User: The target is the methanogenesis regulatory protein FilR1 middle domain-containing protein from Methanotrichaceae.

Target sequence: MSASERYDLAEESLKTFTRSKVRTKVLLSLKDGAKSTSDLEKEMGIRNTTILHAIKEMTETNLVTRTDRGYDLTNLGRMQACMLTEMIDFVLVLEDHSSFWLTHDISAIPEFLQTRIGMLNNSEILEGDPADILKTQEFFISELKKATMIRGLSPIIIPGYAEAVATAAINGGEVDLILTKPIIEIVVNDHREILEELLKLDNFRLYSIDGEVTAAFTVTDSLFSLGLFRMDGVYDVGKDLNCLGEAAIEWGNDLFYYYLCKSDKIQSI

Starting minibinder: SRAEEIAKRAADYLRKNRKDPNVDYLLYFPMARGKILYRYYIISDGKVIFSGRSSDLDELERQLEERAKEL

The predicted pose of the binder on its target:
């Protein structure tokens, strides 16, 4: 059965939320736990009678049930509230950074992570100003030096990155780096001695990846940072998406493991 | 690498010629479709003196040498 044919089966259920601000807000509010109509009225600023009408409809469709403490979600209602929350975050991340998504190559992000892009909510695009380039770099490098965990993938050389990562590893931090083969060659030529020492550490792991990679990203214990190539095939050095939440760290770790499965460990040089 | 040697040489020239011990460089090596694009910044005290990009080492060298001489 095609996706189009499946829409025909689901259309009426999907319309339940696309047609009602009140039903949607009630569903999302009850995700936090059972509430009375007075609680809902106070929270949403919507007339009690309007809320009662929405609750009646949602009870008839098995999304809400009455309890001793007011109204609560059924299992069906809770599952739908969770998915709707993710969809809202998805829409907001796309809209907040629409120019970034429209002008950059997103093919580096696998589809199963594109659908979960809402985990990057509250993200910020950091743009390099020619007058302030050092300030932006200093923030990133400082965060790497503080990190107790670093997982990174890069098809580019970034000034100061090698030193920051080495510092973190020497201080006992867990470091996993995936580099493209041309970048491996540059790093070996420029940093051979320190790289040889790092490879002796149990907490430092280096991997190579074949082929073209169109993203540079780093995950730490507190930061996810993503750089993308523009649609014309040039890496956008001056523009990074940064995010500080636990959801973004999870998303970034999933992206890292996606590429790790395609890479080969380097044990010596 | 040769690219870093080129950038360092331009920074060294400016450091001596302008008598500014704080001149330094930043060099990024973006990869796109099997090509390296060099993106450089010549800086002093956190401020950019000049910046640019080049798709090959000879052009990178020419740009940095010419621009450093103009200062």
């Amino acid at each position: 059965m095609s996706a189009s044919e499946r829409y025909d089966l689901a259309e009426e259920s999907l319309k339940t939320f696309t047609r009602s601000k009140v039903r949607t807000k009630v569903l999302l509010s009850l995700k936090d736990g059972a509430k009375s109509t007075s609680d809902l009225e106070k929270e949403m600023g919507i007339r009690n009678t309007t809320i009662l009408h929405a609750i009646k409809e949602m009870t008839e469709t098995n999304l809400v049930t009455r309890t001793d403490r007011g109204y609560d979600l059924t299992n069906l209602g809770r599952m739908q509230a969770c998915m709707l929350t993710e969809m809202i975050d998805f829409v907001l991340v796309l809209e907040d950074h629409s120019s970034f998504w429209l002008t950059h190559d997103i093919s580096a992000i696998p589809e199963f992570l594109q659908t979960r892009i809402g985990m990057l909510n509250n993200s910020e695009i950091l743009e390099g100003d020619p007058a302030d380039i050092l300030k932006t770099q200093e923030f990133f490098i400082s965060e790497l030096k503080k990190a107790t965990m670093i997982r990174g993938l890069s098809p580019i050389i970034i000034p100061g990155y090698a030193e920051a990562v080495a510092t973190a590893a020497i201080n006992g931090g867990e470091v996993d780096l995936i580099l493209t083969k041309p970048i491996i060659e540059i790093v070996v030529n420029d940093h051979r001695e320190i790289l040889e020492e790092l490879l002796k550490l149990d907490n430092f792991r280096l991997y190579s990846i074949d082929g073209e990679v169109t993203a540079a990203f780093t995950v730490t214990d507190s930061l996810f940072s993503l750089g993308l190539f523009r649609m014309d095939g040039v890496y956008d050095v001056g523009k990074d998406l940064n995010c500080l939440g636990e959801a973004a760290i999870e998303w970034g770790n999933d992206l890292f493991y996606y590429y790790l499965c395609k890479s080969d460990k380097i044990q010596s040089i | 690498s040769r690219a870093e040697e080129i950038a360092k040489r331009a920074a060294d020239y400016l450091r001596k010629n302008r008598k500014d011990p704080n001149v330094d460089y930043l060099l990024y090596f973006p990869m796109a479709r099997g090509k390296i694009l060099y993106r450089y910044y010549i800086i002093s005290d956190g401020k950019v003196i000049f910046s640019g990009r080049s798709s090959d080492l000879d052009e990178l060298e020419r740009q940095l040498e010419e621009r450093a001489k103009e200062l």

Model: The structures are modeled, so every effect on binding is a prediction rather than a measurement.

User: The first step makes binder substitutions p.Phe29Ile, p.Pro30His and p.Arg53Gln. The starting design has no reliable placement, so its contacts are unknown. How does this look for binding?

Model: Promising: predicted binding improves, and this becomes the incumbent. Ile29 forms a backbone hydrogen bond with target Ile157 and rests against Ile157 and Ile186. His30 meets target Ile156, Phe229 and Val234 and hydrogen-bonds to Gly233's backbone. Gln53 makes no steady contact. Removing proline may help the binder's first strand pair with the target, though no substitution is isolated.

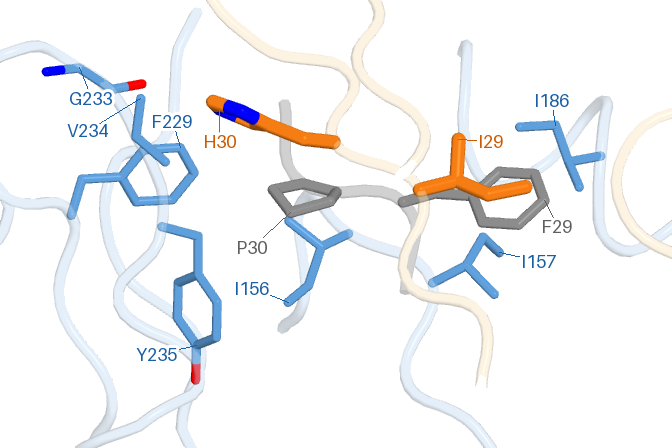
Substitutions p.Phe29Ile and p.Pro30His near target Ile156, Ile157 and Phe229, with old side chains gray, new ones orange and target residues blue. Dashes in these pictures mark polar contacts in a single prediction; only those that persist from model to model count as bonds in the text.

User: Glu4, in the binder's first helix, has no steady target contact. Does p.Glu4Arg strengthen or weaken the complex?

Model: Strengthens it, by prediction, and it is kept. Arg4 only grazes target Asp190, but replacing a negative charge with a positive one plausibly suits that acidic neighbor.

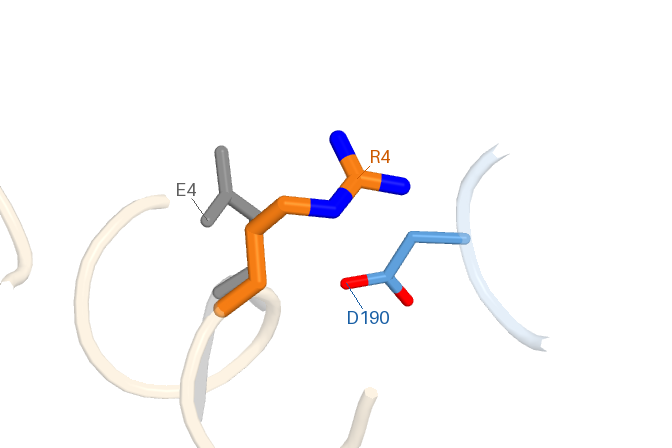
Substitution p.Glu4Arg with target Asp190.

User: Binder Ala32 brushes target Gly233, while Ile36, on the second strand, has no regular partner. Predict the consequence of p.Ala32Tyr with p.Ile36Leu.

Model: Probably much stronger engagement, and both carry forward. Tyr32 lies against target Gly233 and Val234, Leu36 meets Ile186, and binder His30 now hydrogen-bonds to target Tyr235's backbone. Either substitution could help by covering nonpolar surface.

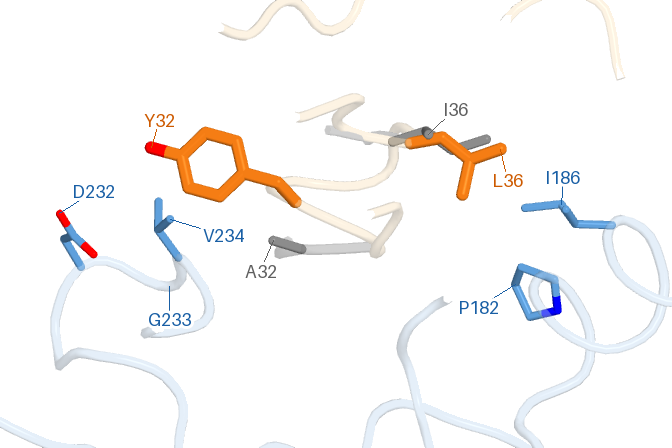
Substitutions p.Ala32Tyr and p.Ile36Leu near target Ile186, Gly233 and Val234.

User: Binder Ser1 hydrogen-bonds to target Asp190, Leu37 has no steady contact, and Lys47 skims target Ala131. Sort p.Ser1Thr, p.Leu37Val and p.Lys47Glu, together, into stronger binder, weaker binder or no change.

Model: A much weaker predicted binder. Thr1 keeps a backbone hydrogen bond to Asp190 but loses the side-chain one; Val37 and Glu47 have no steady partners. Binder His30 loses target Val234 and its Tyr235 bond, suggesting a shifted interface with no clear single cause.

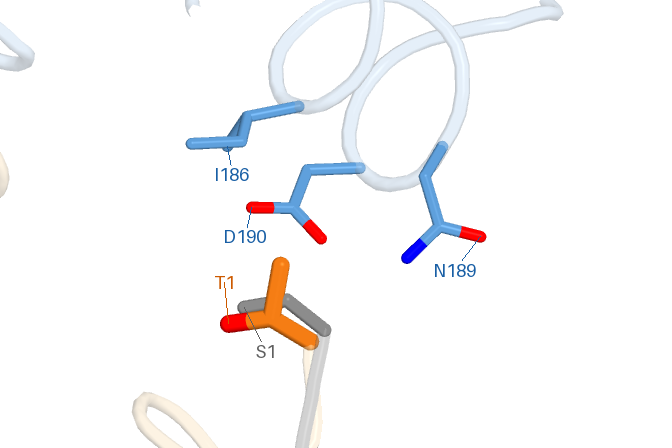
Substitution p.Ser1Thr near target Ile186, Asn189 and Asp190.

User: Binder Tyr28 hydrogen-bonds to target Gln137 and nestles against Ile158, Pro159 and Val237. Arg4 grazes target Asp190 and His191, and Lys47 grazes Ala131. How do p.Arg4Val, p.Tyr28Leu and p.Lys47Leu look?

Model: Poor; predicted binding deteriorates. Leu28 retains only Val237, which binder Tyr41 loses. Val4 and Leu47 make just glancing contacts. Leucine lacks tyrosine's reach and hydroxyl, a likely cost, although the lost charges may contribute.

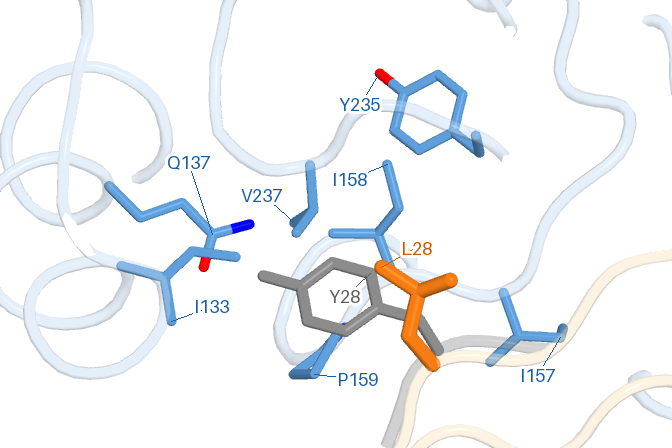
Substitution p.Tyr28Leu near target Gln137, Ile158, Pro159 and Val237.

User: Do p.Ser1Arg, p.Tyr28His, p.Leu36Ala and p.Leu37Met strengthen or weaken the complex? Ser1, Tyr28 and Leu36 contact target Asp190, the Gln137 patch and Ile186, respectively; Leu37 has no regular partner.

Model: They weaken it greatly in the prediction, leaving no dependable placement. Shrinking both Tyr28 and Leu36 may remove too much nonpolar contact, but the effects cannot be separated.

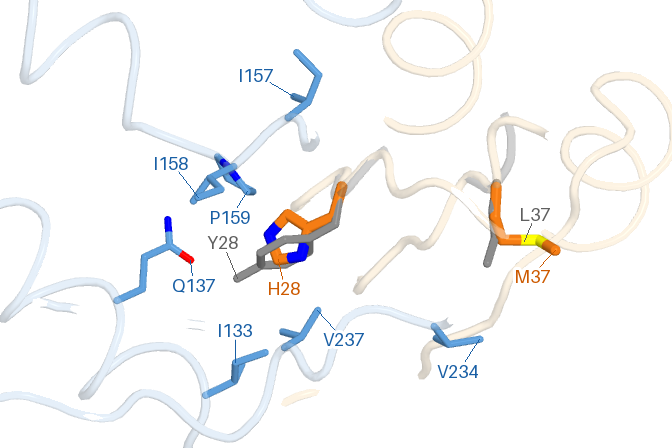
Substitutions p.Tyr28His and p.Leu37Met laid onto the incumbent's pose, near target Gln137, Pro159 and Val234.

User: Binder Asn17 has no steady contact; Arg39 lies against target Val234 and hydrogen-bonds to Tyr235's backbone. Predict the consequence of p.Asn17Lys with p.Arg39Gln.

Model: Probably no change in engagement, so the incumbent stays. Lys17 finds no partner, and Gln39 merely brushes target Val234, Tyr235 and Val237. Binder Arg4 gains a salt bridge to target Asp190, perhaps offsetting the losses.

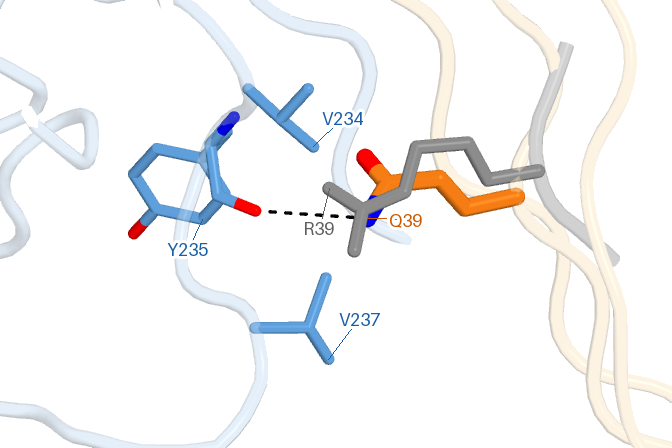
Substitution p.Arg39Gln with target Val234, Tyr235 and Val237.

User: Sort p.Arg4Tyr, p.His30Asn, p.Tyr32Ser and p.Ile43Val. On the target, Arg4 skims Asp190 and His191; His30 contacts Ile156, Phe229, Val234 and Tyr235; Tyr32 covers Gly233 and Val234; and Ile43 meets Leu134.

Model: A much weaker binder, as modeled. Asn30 keeps only Ile156, Ser32 trades its packing for a hydrogen bond to Gly233's backbone, Val43 loses Leu134, and Tyr4 leans on Asp190. Small polar side chains at 30 and 32 probably leave uncovered the surface that the rings bury.

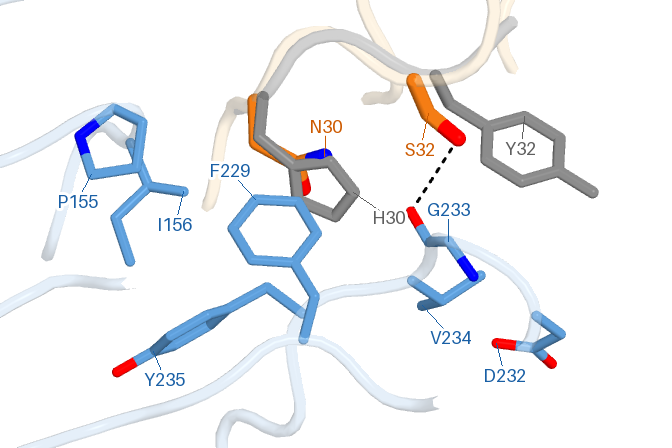
Substitutions p.His30Asn and p.Tyr32Ser near target Ile156, Phe229, Gly233 and Val234.

User: How do p.Leu26Gln, p.Tyr28Leu and p.Lys47Glu look? Leu26 rests on target Pro159, Tyr28 spans target Gln137, Ile158, Pro159 and Val237, and Lys47 brushes target Ala131.

Model: Poor; modeled binding declines. Gln26 keeps Pro159 and adds target Leu134, while Glu47 loses contact. Again Leu28 holds only Val237 and binder Tyr41 loses it, which points toward the missing tyrosine.

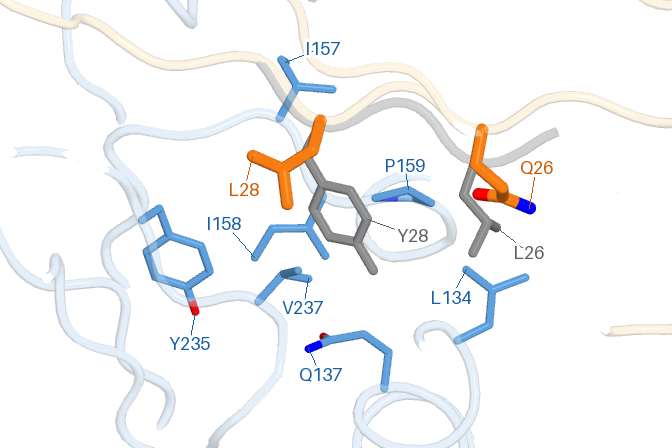
Substitutions p.Tyr28Leu and p.Leu26Gln near target Leu134, Gln137 and Pro159.

User: Binder Leu27, on the first strand, lightly touches target Ile157 and Pro159. Does p.Leu27Ala strengthen or weaken the complex?

Model: Weakens it sharply in the model, with no trustworthy placement left. Such light contacts do not explain this. Leucine may support the binder's fold, holding the binding strand in shape.

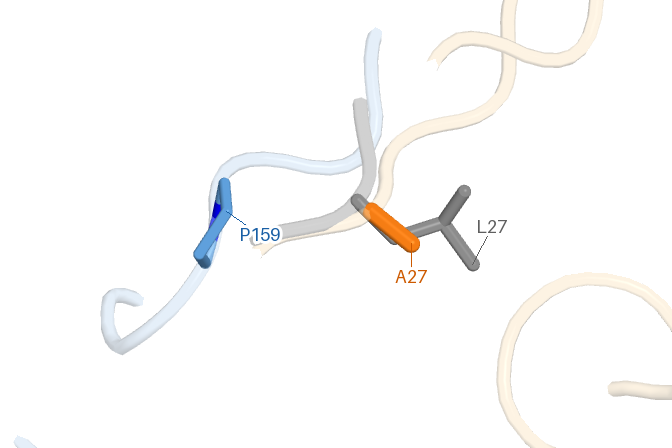
Substitution p.Leu27Ala laid onto the incumbent's pose, with target Pro159.

User: Predict the consequence of p.Leu26Asn, p.Ile29Lys, p.His30Lys and p.Val48Leu. On the target, Leu26 meets Pro159, Ile29 meets Ile157 and Ile186, His30 sits among Ile156, Phe229, Val234 and Tyr235, and Val48 meets Ala131.

Model: Probably far weaker engagement, without a credible bound arrangement. Two lysines would face largely nonpolar surface, where burying charge is costly, though neither is tested alone.

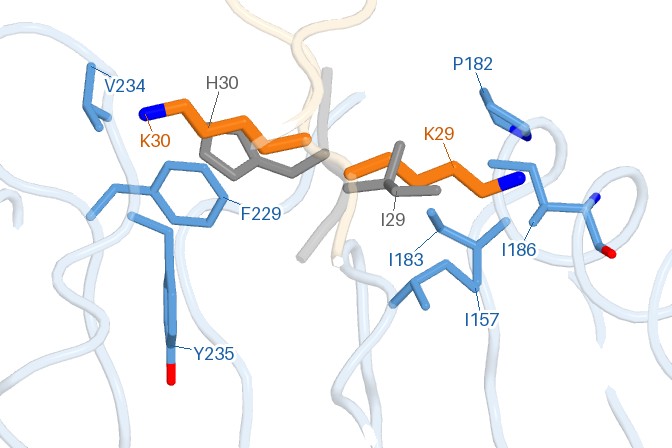
Substitutions p.His30Lys and p.Ile29Lys laid onto the incumbent's pose, near target Ile157, Ile186 and Phe229.

User: Sort p.Ser1Asp, p.Leu36Tyr and p.Arg39Glu. Ser1 bonds to target Asp190, Leu36 touches target Ile186, and Arg39 contacts target Val234 and Tyr235.

Model: A much weaker predicted binder. Tyr36 keeps Ile186 and adds hydrogen bonds to target Glu185 and Pro182's backbone. However, Asp1 sits near the like-charged Asp190, Glu39 touches only target Val237, and binder His30 loses target Phe229, Val234 and its Tyr235 bond. Repulsion and a loosened His30 plausibly outweigh the gains.

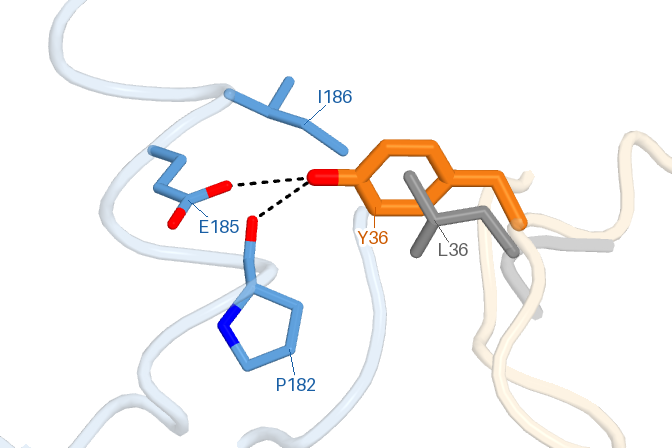
Substitution p.Leu36Tyr with target Pro182, Glu185 and Ile186.

User: How do p.Tyr28Val, p.Ile43Met and p.Lys47Gly look? Tyr28 occupies the target's Gln137 patch, Ile43 meets target Leu134, and Lys47 skims target Ala131.

Model: Poor; expected binding falls. Val28 reaches only target Val237, which binder Tyr41 again loses. Met43 just grazes Ala131, and Gly47 has no partner. Valine, like leucine, seems too small to replace the ring, though the other substitutions may share responsibility.

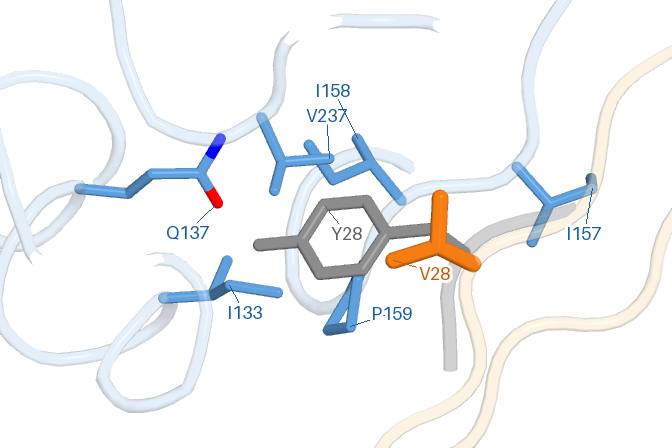
Substitution p.Tyr28Val near target Gln137, Ile158, Pro159 and Val237.

User: Do p.Lys8Glu, p.Arg39Gln, p.Ile43Val and p.Leu60Met strengthen or weaken the complex? Helical Lys8 and Leu60 lack steady contacts, Arg39 contacts target Val234 and Tyr235, and Ile43 touches target Leu134.

Model: They strengthen it, by prediction, giving a new incumbent. Gln39 keeps the Tyr235 backbone bond, Val43 keeps Leu134, and Glu8 and Met60 remain without partners. Binder Arg4 gains a salt bridge to target Asp190, while Ser1 releases it and Ile29 loses target Ile186. That bridge also appears without improvement alongside p.Asn17Lys, so the contacts leave the gain unexplained.

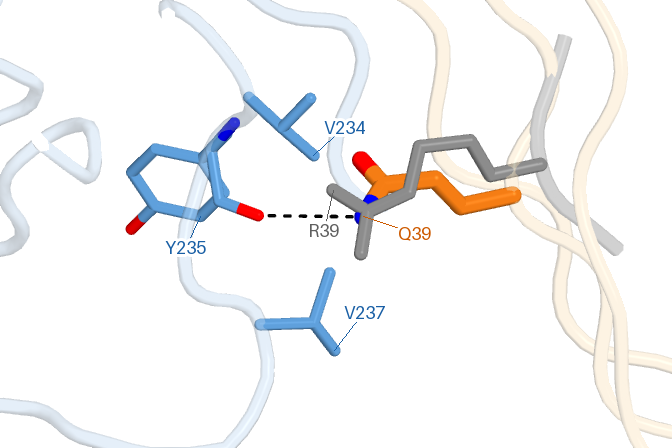
Substitution p.Arg39Gln beside target Val234, Tyr235 and Val237.

User: Binder Asp12 has no steady contact, and Val48, on the third strand, rests on target Pro130. Predict the consequence of p.Asp12Glu with p.Val48Leu.

Model: Probably no change in engagement; the incumbent stays. Glu12 has no partner. Leu48 keeps Pro130 and adds a backbone hydrogen bond to it, and binder Gly46 bonds to target Ile133, but binder Val43 loses target Leu134. These changes may cancel.

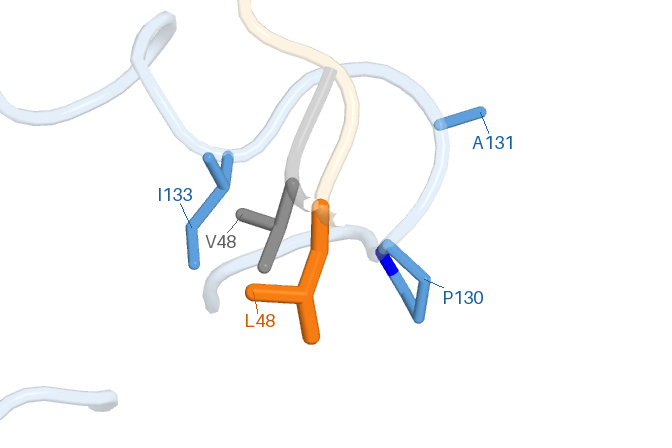
Substitution p.Val48Leu with target Pro130, Ala131 and Ile133.

User: Which design is best overall, and what does this target want?

Model: The incumbent, predicted to bind far better than the start, carries p.Glu4Arg, p.Lys8Glu, p.Phe29Ile, p.Pro30His, p.Ala32Tyr, p.Ile36Leu, p.Arg39Gln, p.Ile43Val, p.Arg53Gln and p.Leu60Met.

Its sequence: SRAREIAERAADYLRKNRKDPNVDYLLYIHMYRGKLLYQYYIVSDGKVIFSGQSSDLDEMERQLEERAKEL

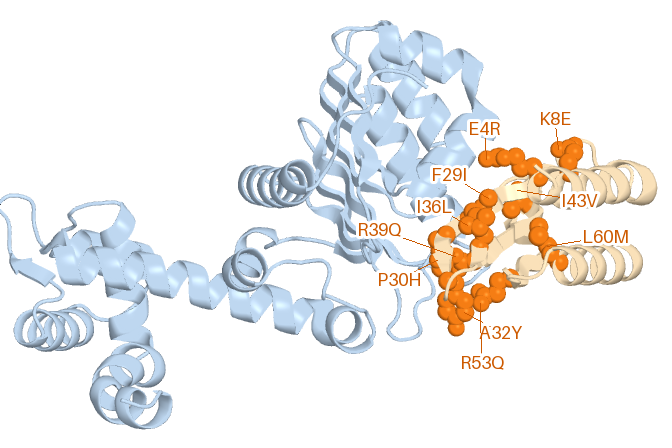
The whole final complex, with the target pale blue, the binder pale orange and side chains differing from the start as orange spheres.

The predictions favor a binder strand that pairs with target Ile157 through Ile29, flanked by rings: Tyr28 reaching target Gln137 and Pro159, His30 meeting target Phe229 and Tyr235's backbone, and Tyr32 covering target Gly233 and Val234. They also favor Leu27 despite its light contact, leucine at 36 against target Ile186, and arginine at 4 near target Asp190. Binder Gln39 bonds to target Tyr235, while Leu26, Tyr41, Val43 and Val48 cover nearby nonpolar surface.

They disfavor alanine at 27 and, with less certainty because the substitutions come in groups, smaller residues at 28, 30 and 32, lysines at 29 and 30, and negative charge near target Asp190.